Researcher: The target is a head-tail connector protein from Mitsuokella, possibly a single domain of it: MVATEADLQLIAMLLRIDTDADTLKIIRAYVSAAESWLHNAGVEPDYGDGLYTNVVAAYVGQQYDDPEGGAAKAGDVTLTAMTEQLRLAQAAKQQTGGDAP

The starting nanobody is: QVQLQESGGGLVQAGGSLTLSCAVSGLTDPPNVMGWFRQAPGKEREFVAAIRVIFGRTYYTDSVKGRFTISRDNAKNTVFLQMNSLKPEDTAVYYCAARLKQKGRLKLRPEEFDYWGQGTQVTVSS

Structure prediction before any mutation:
């Protein structure tokens, strides 16, 4: 997991979830899952980018609120759009910084 | 102080539509969840619909899925319930409710909500 304790606290604040030790353990597990899910979608961790942090928070909120997976698909559409925006932005950085000697 | 004010209730024929509104004042930060509950005479107050304010995820009781839509106007801090294909069994007092912070898992029961409106009557005639 790349997220720091400060990143976890910010994610909980964005979601309006009170944090105690047990809640933070659950959030930590979902953040780890979010990072893996995003990596598989072609997005590398970057908590210096507010959009990355918000996408992680959206994923965590979705999983935390509905672990059974019976939720409406409205959050999935938003999450997909945000993830695609991140993927394209990261790909663009690689093209501009990829000059060979 | 937080105040919730419902509007848009009334009498409508079966198959008709109504839009309920809930204006929220006195909040400095967005709440965790906004929702609608309803209570028919002689029955317990029951969950109808909710929206998780951050990121907009929506939840519905089974009997209203596909007929009711909850939405929020972020600019005006107003929550809406669009009710289509209304049935006589939808007749109830509808209450707007807000939960400020989530403690533990999301639960959509009346005792989990911090603030309540005074209710608006919806009557669906056959």
């Amino acid at each position: 997991m790349v997220a720091t304790e400060a990143d976890l606290q910010l994610i909980a604040m964005l979601l309006r979830i009170d944090t105690d030790a047990d809640t933070l353990k659950i959030i930590r597990a979902y953040v780890s899952a979010a990072e893996s899910w995003l990596h598989n979608a072609g997005v590398e961790p970057d908590y210096g980018d507010g959009l990355y942090t918000n996408v992680v928070a959206a994923y965590v909120g979705q999983q935390y609120d509905d672990p059974e997976g019976g939720a409406a698909k409205a959050g999935d559409v938003t999450l997909t759009a945000m993830t695609e925006q991140l993927r394209l932005a990261q790909a663009a950085k690689q093209q501009t910084g990829g000059d060979a000697p | 102080q937080v105040q919730l004010q419902e509007s848009g209730g009334g009498l409508v024929q079966a198959g008709g539509s109504l839009t309920l509104s809930c204006a929220v004042s006195g909040l400095t930060d967005p709440p965790n969840v906004m929702g609608w509950f309803r209570q028919a005479p002689g029955k317990e107050r029951e969950f109808v619909a909710a929206i998780r304010v951050i990121f907009g995820r929506t939840y519905y009781t089974d009997s209203v899925k596909g007929r009711f839509t909850i939405s929020r106007d972020n600019a005006k801090n107003t929550v809406f319930l669009q009710m289509n294909s209304l049935k006589p069994e939808d007749t109830a007092v509808y209450y707007c409710a807000a939960r400020l912070k989530q403690k533990g898992r999301l639960k959509l029961r009346p005792e989990e909500f911090d603030y309540w409106g005074q209710g608006t009557q919806v009557t669906v005639s056959s």

Where do they meet?

Modeller: With each chain numbered sequentially, not by an antibody scheme, the modelled site centres on two target stretches, Leu14 to Asp18 and Asn54 to Pro67, each running from helix into loop. Structures and outcomes alike are computed predictions, not measurements. Each variant is built on and compared with the incumbent, the best design so far.

Researcher: Does Val33Arg with Lys101Ile favour binding or disfavour it?

Modeller: Strongly favours it, in the prediction, and both are kept. In CDR1, Val33 has no steady contact, whereas Arg33 forms a salt bridge with target Asp65. In CDR3, Ile101 gives up lysine's bridge to target Asp18 but rests against Arg16 as well as Asp18. Neither substitution can be credited alone.

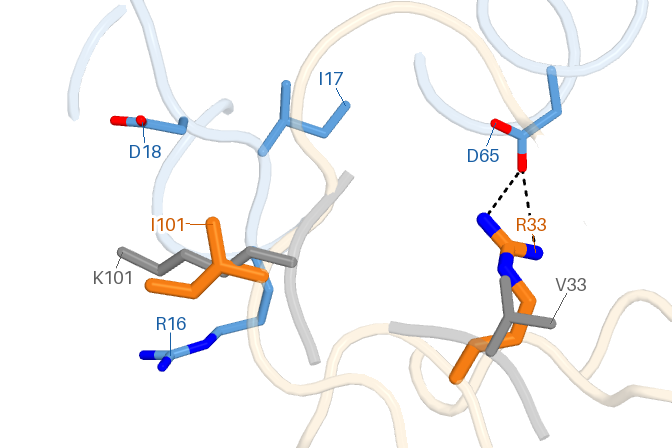
Val33Arg and Lys101Ile, with old side chains gray, new ones orange, and target Arg16, Ile17, Asp18 and Asp65 blue. The close-ups each come from a single predicted structure, whose polar contacts are dashed; only those that persist from model to model count as bonds in the text.

Researcher: Verdict on Asp29Ser with Gln102Ile?

Modeller: Predicted to be detrimental. Position 29 only grazes target Arg16 either way. Ile102 keeps the backbone hydrogen bonds to target Arg16 and Asp18 but lacks the amide that bonds to Asp65, a plausible cost.

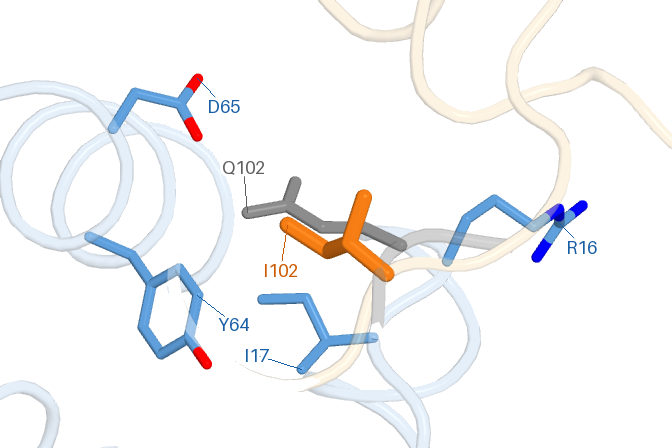
Gln102Ile beside target Arg16, Ile17, Tyr64 and Asp65.

Researcher: Is Gln102Val alone an improvement or a regression?

Modeller: A predicted regression. The backbone bonds survive, but the short valine loses both the bond to target Asp65 and the packing against Ile17 and Tyr64. Glutamine's reach and polarity both seem useful.

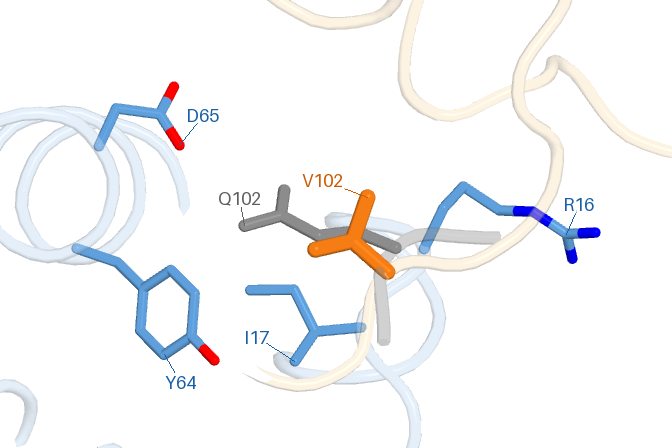
Gln102Val beside target Arg16, Ile17, Tyr64 and Asp65.

Researcher: Does Leu106Glu in CDR3 favour binding?

Modeller: It is expected to disfavour it. Leucine lies against target Asp65, while glutamate finds no lasting partner and neighbouring CDR3 contacts slip. Repulsion between the carboxylates may be responsible.

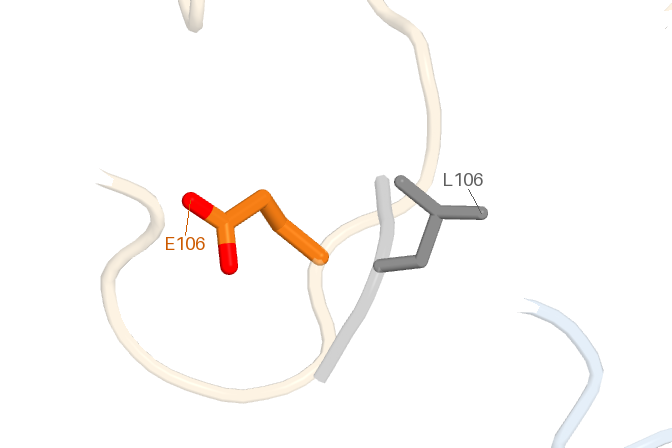
Leu106Glu, with the old binder laid onto the new pose.

Researcher: Verdict on Tyr59Arg with Ile101Gln?

Modeller: Beneficial as modelled, so both join the incumbent. In CDR2, Tyr59 touches and hydrogen-bonds to target Asp65; Arg59 bonds to its backbone. Gln101 stays against target Arg16 and adds a hydrogen bond to Asp18, which isoleucine's side chain cannot make. Binder Arg57 also switches its salt bridge from target Asp66 to Asp76. Either substitution could drive the gain.

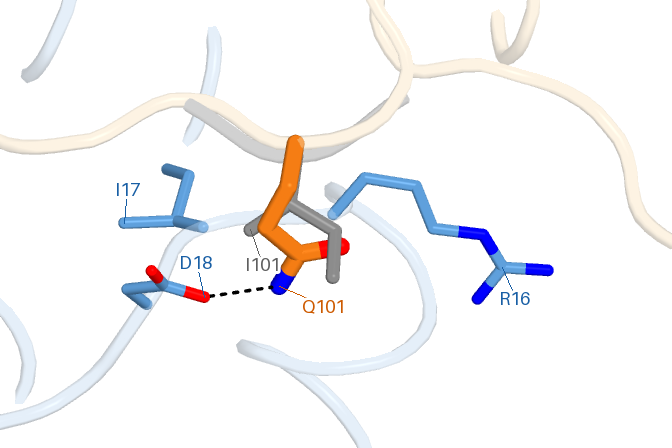
Ile101Gln beside target Arg16, Ile17 and Asp18.

Researcher: Is Gln102Leu an improvement or a regression?

Modeller: A large predicted regression. No reliable pose emerges, so the new contacts are unknown. Leucine cannot reproduce glutamine's hydrogen bond to target Asp65, though that alone does not explain the size of the drop.

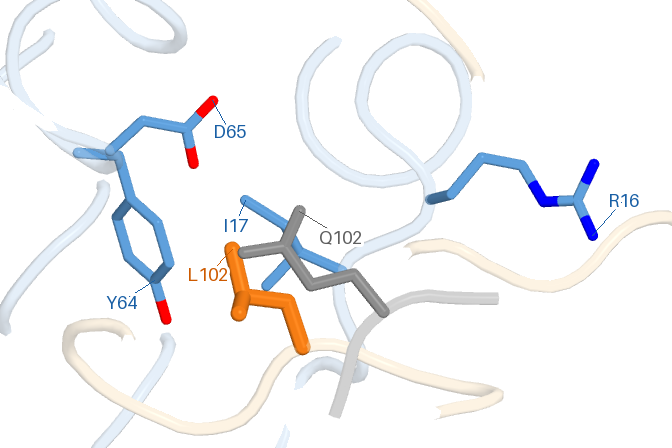
Gln102Leu with target Arg16, Ile17, Tyr64 and Asp65.

Researcher: Does Arg52Gly with Arg59Lys favour binding or disfavour it?

Modeller: Heavily disfavours it, by the prediction. Arg52 in CDR2 links both target stretches, bonding to the Leu15 backbone and pairing with Asp65. Glycine does neither, and Lys59 loses the bond to Asp65's backbone. This variant cannot separate those losses.

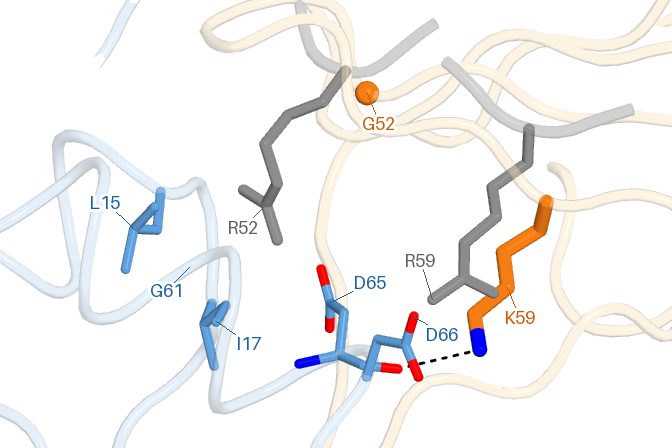
Arg52Gly and Arg59Lys with target Leu15, Ile17, Gly61, Asp65 and Asp66.

Researcher: Verdict on Arg57Gln with Leu106Tyr?

Modeller: Detrimental in the model. Gln57 trades the salt bridge with target Asp76 for hydrogen bonds to Asp76 and the Ala58 backbone. The bulkier Tyr106 only brushes target Asp65, and binder Gln102 loses its bond there. Either substitution could be at fault.

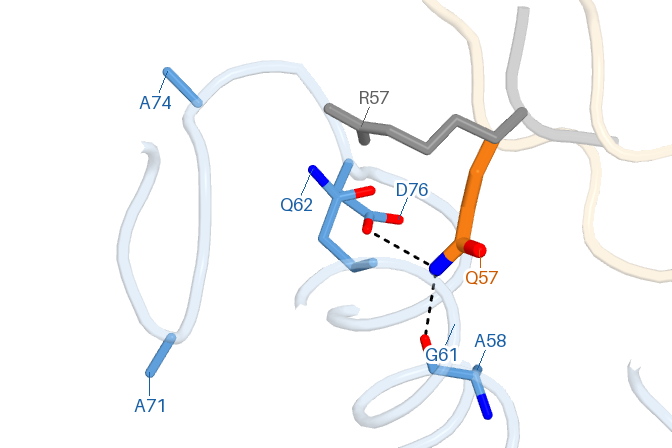
Arg57Gln among target residues including Ala58, Gln62 and Asp76.

Researcher: Is Leu100Ile an improvement or a regression?

Modeller: Neither; it is predicted to perform on par, and Leu100 stays. Both isomers merely skim target Arg16, suggesting that this CDR3 position is peripheral.

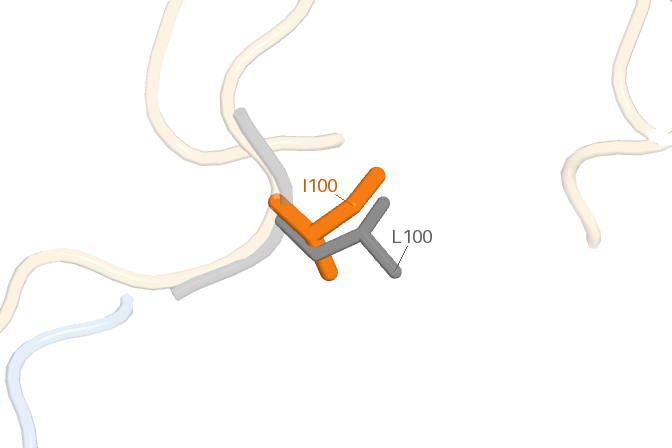
Leu100Ile, with no target residue near enough to draw.

Researcher: Does Arg59Lys alone favour binding or disfavour it?

Modeller: Neither, the prediction suggests, so Arg59 stays. Lysine keeps the charge but loses the bond to target Asp65's backbone, which therefore seems dispensable. That points to Arg52Gly as the main cost in the earlier pair.

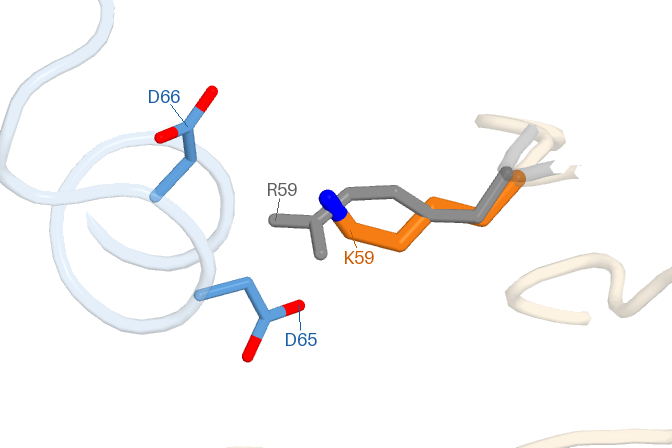
Arg59Lys beside target Asp65 and Asp66.

Researcher: Verdict on Arg33Ile with Gln101Ser?

Modeller: Severely detrimental, as computed. Ile33 forfeits the salt bridge to target Asp65. Ser101 still bonds to target Asp18 but no longer lies against Arg16. Lost charge pairing and lost packing may both contribute.

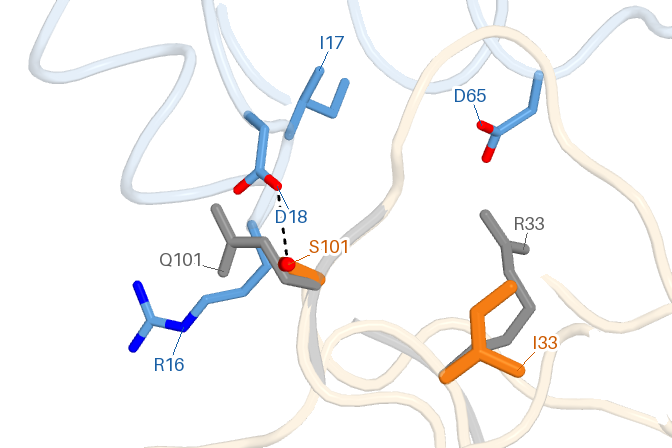
Arg33Ile and Gln101Ser with target Arg16, Ile17, Asp18 and Asp65.

Researcher: Is Asn32Leu in CDR1 an improvement or a regression?

Modeller: A steep predicted regression, leaving no trustworthy pose. Asn32 hydrogen-bonds to the backbone of target Leu15 and Arg16. Leucine is similar in size but nonpolar, so the amide probably matters.

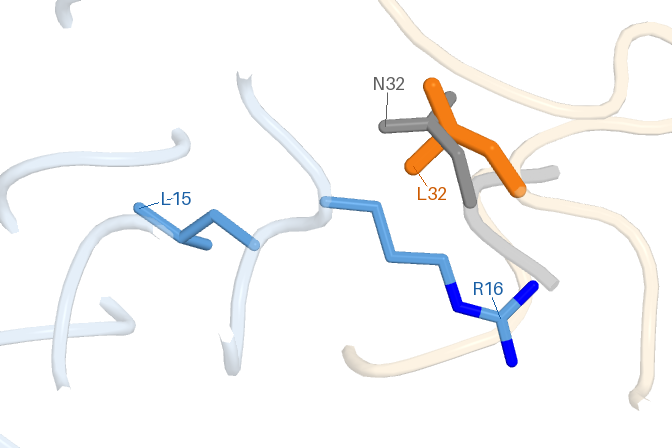
Asn32Leu with target Leu15 and Arg16.

Researcher: Does Arg59Tyr with Gln101Ser favour binding?

Modeller: It is predicted to disfavour it greatly. The placement is too uncertain to show what becomes of the contacts with target Asp65, Arg16 and Asp18. Both Ser101 variants fare badly, but each also removes an arginine, so serine's share is unresolved.

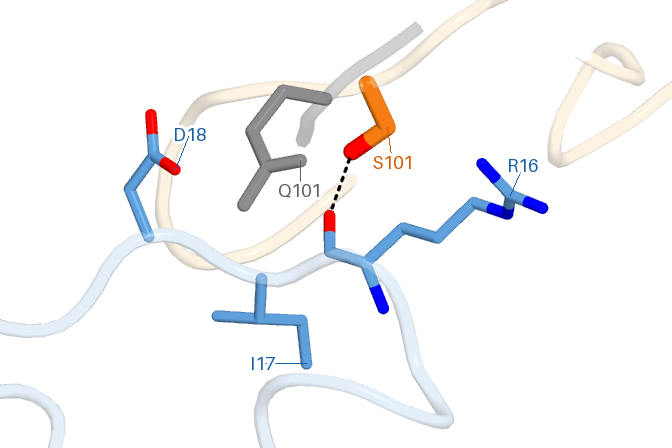
Gln101Ser with target Arg16, Ile17 and Asp18.

Researcher: Verdict on Pro30Tyr in CDR1?

Modeller: Predicted to be beneficial, and it becomes the incumbent. Tyrosine retains proline's backbone bond to target Arg16, packs against Leu14 and Arg16, and hydrogen-bonds to the Leu14 backbone. Binder Asp29 now pairs with target Arg16, and binder Ile54 settles against Leu14 and Leu15. A ring with a polar tip appears to suit this mixed surface.

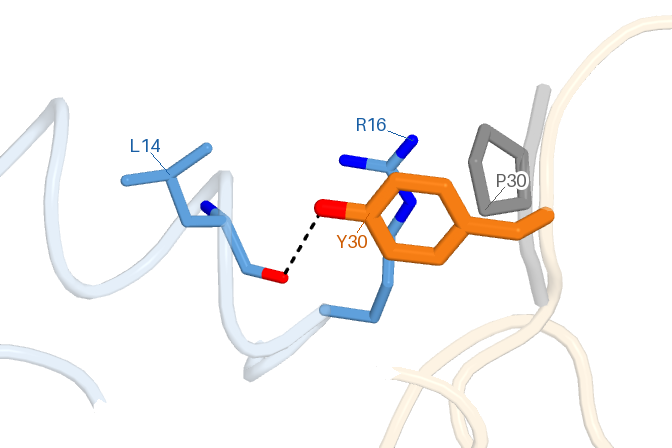
Pro30Tyr beside target Leu14 and Arg16.

Researcher: Is Arg59Pro with Arg105Asn an improvement or a regression?

Modeller: A major regression in the model. Arg105 in CDR3 bonds to the target's own Tyr30 and the Tyr64 backbone, while the shorter asparagine scarcely reaches Tyr64. Pro59 loses contact with target Asp65 and might distort its own strand, so the blame cannot be divided.

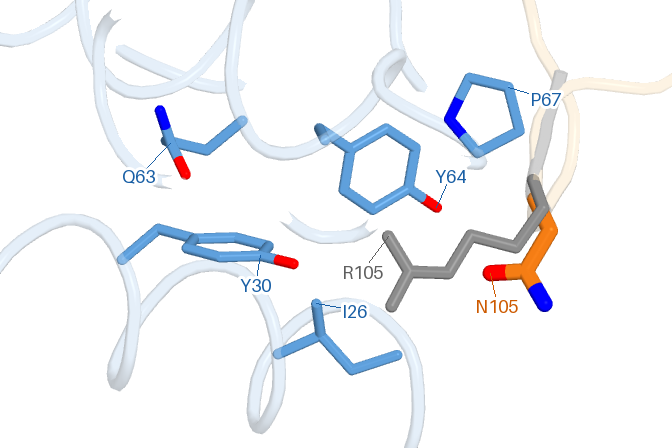
Arg105Asn with target Ile26, Tyr30, Gln63, Tyr64 and Pro67.

Researcher: Does Gln101Pro favour binding or disfavour it?

Modeller: Sharply disfavours it, as predicted, with no dependable pose. Glutamine packs against target Arg16 and Asp18 and bonds to the latter. Proline lacks that amide and may bend the backbone that neighbouring Gln102 uses to pair with the target.

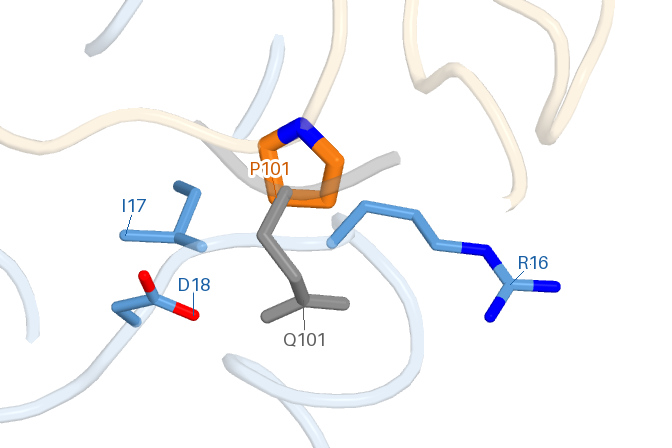
Gln101Pro with target Arg16, Ile17 and Asp18.

Researcher: Which design is best overall?

Modeller: The one carrying Pro30Tyr, Val33Arg, Tyr59Arg and Lys101Gln. Its modelled interface is confident, and it is predicted to be far better than the start: QVQLQESGGGLVQAGGSLTLSCAVSGLTDYPNRMGWFRQAPGKEREFVAAIRVIFGRTRYTDSVKGRFTISRDNAKNTVFLQMNSLKPEDTAVYYCAARLQQKGRLKLRPEEFDYWGQGTQVTVSS

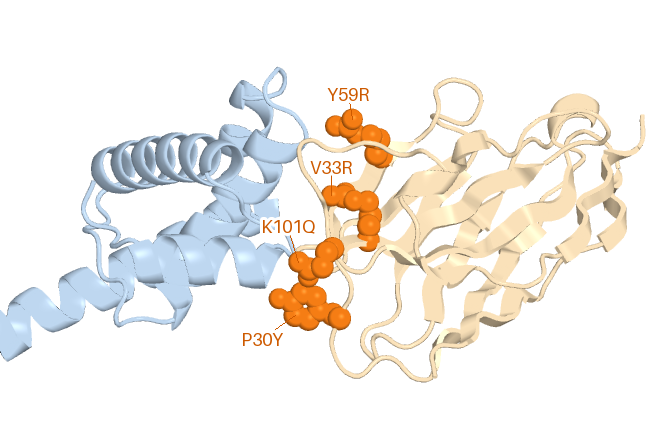
The final complex, target pale blue and binder pale orange, with side chains that differ from the start as orange spheres.

Researcher: What does this target want from a binder?

Modeller: Along target Leu14 to Asp18, the predictions favour hydrogen bonding combined with packing, from binder Tyr30, Asn32, Gln101 and Gln102, with hydrophobic Ile54 and Phe55 covering target Leu15. On the acidic side they favour positive charge: binder Arg33 and Arg52 at target Asp65, and Arg57 at Asp76. Binder Arg105 and Leu106 add contact with target Tyr64 and Asp65. The case for those arginines rests on paired substitutions, so it is less direct.

Lysine at binder position 59 and isoleucine at 100 appear tolerated. The predictions argue against aliphatic replacements for the amides at 32 and 102, proline at 101, glutamate at 106, and removing the arginines that form salt bridges with target Asp65.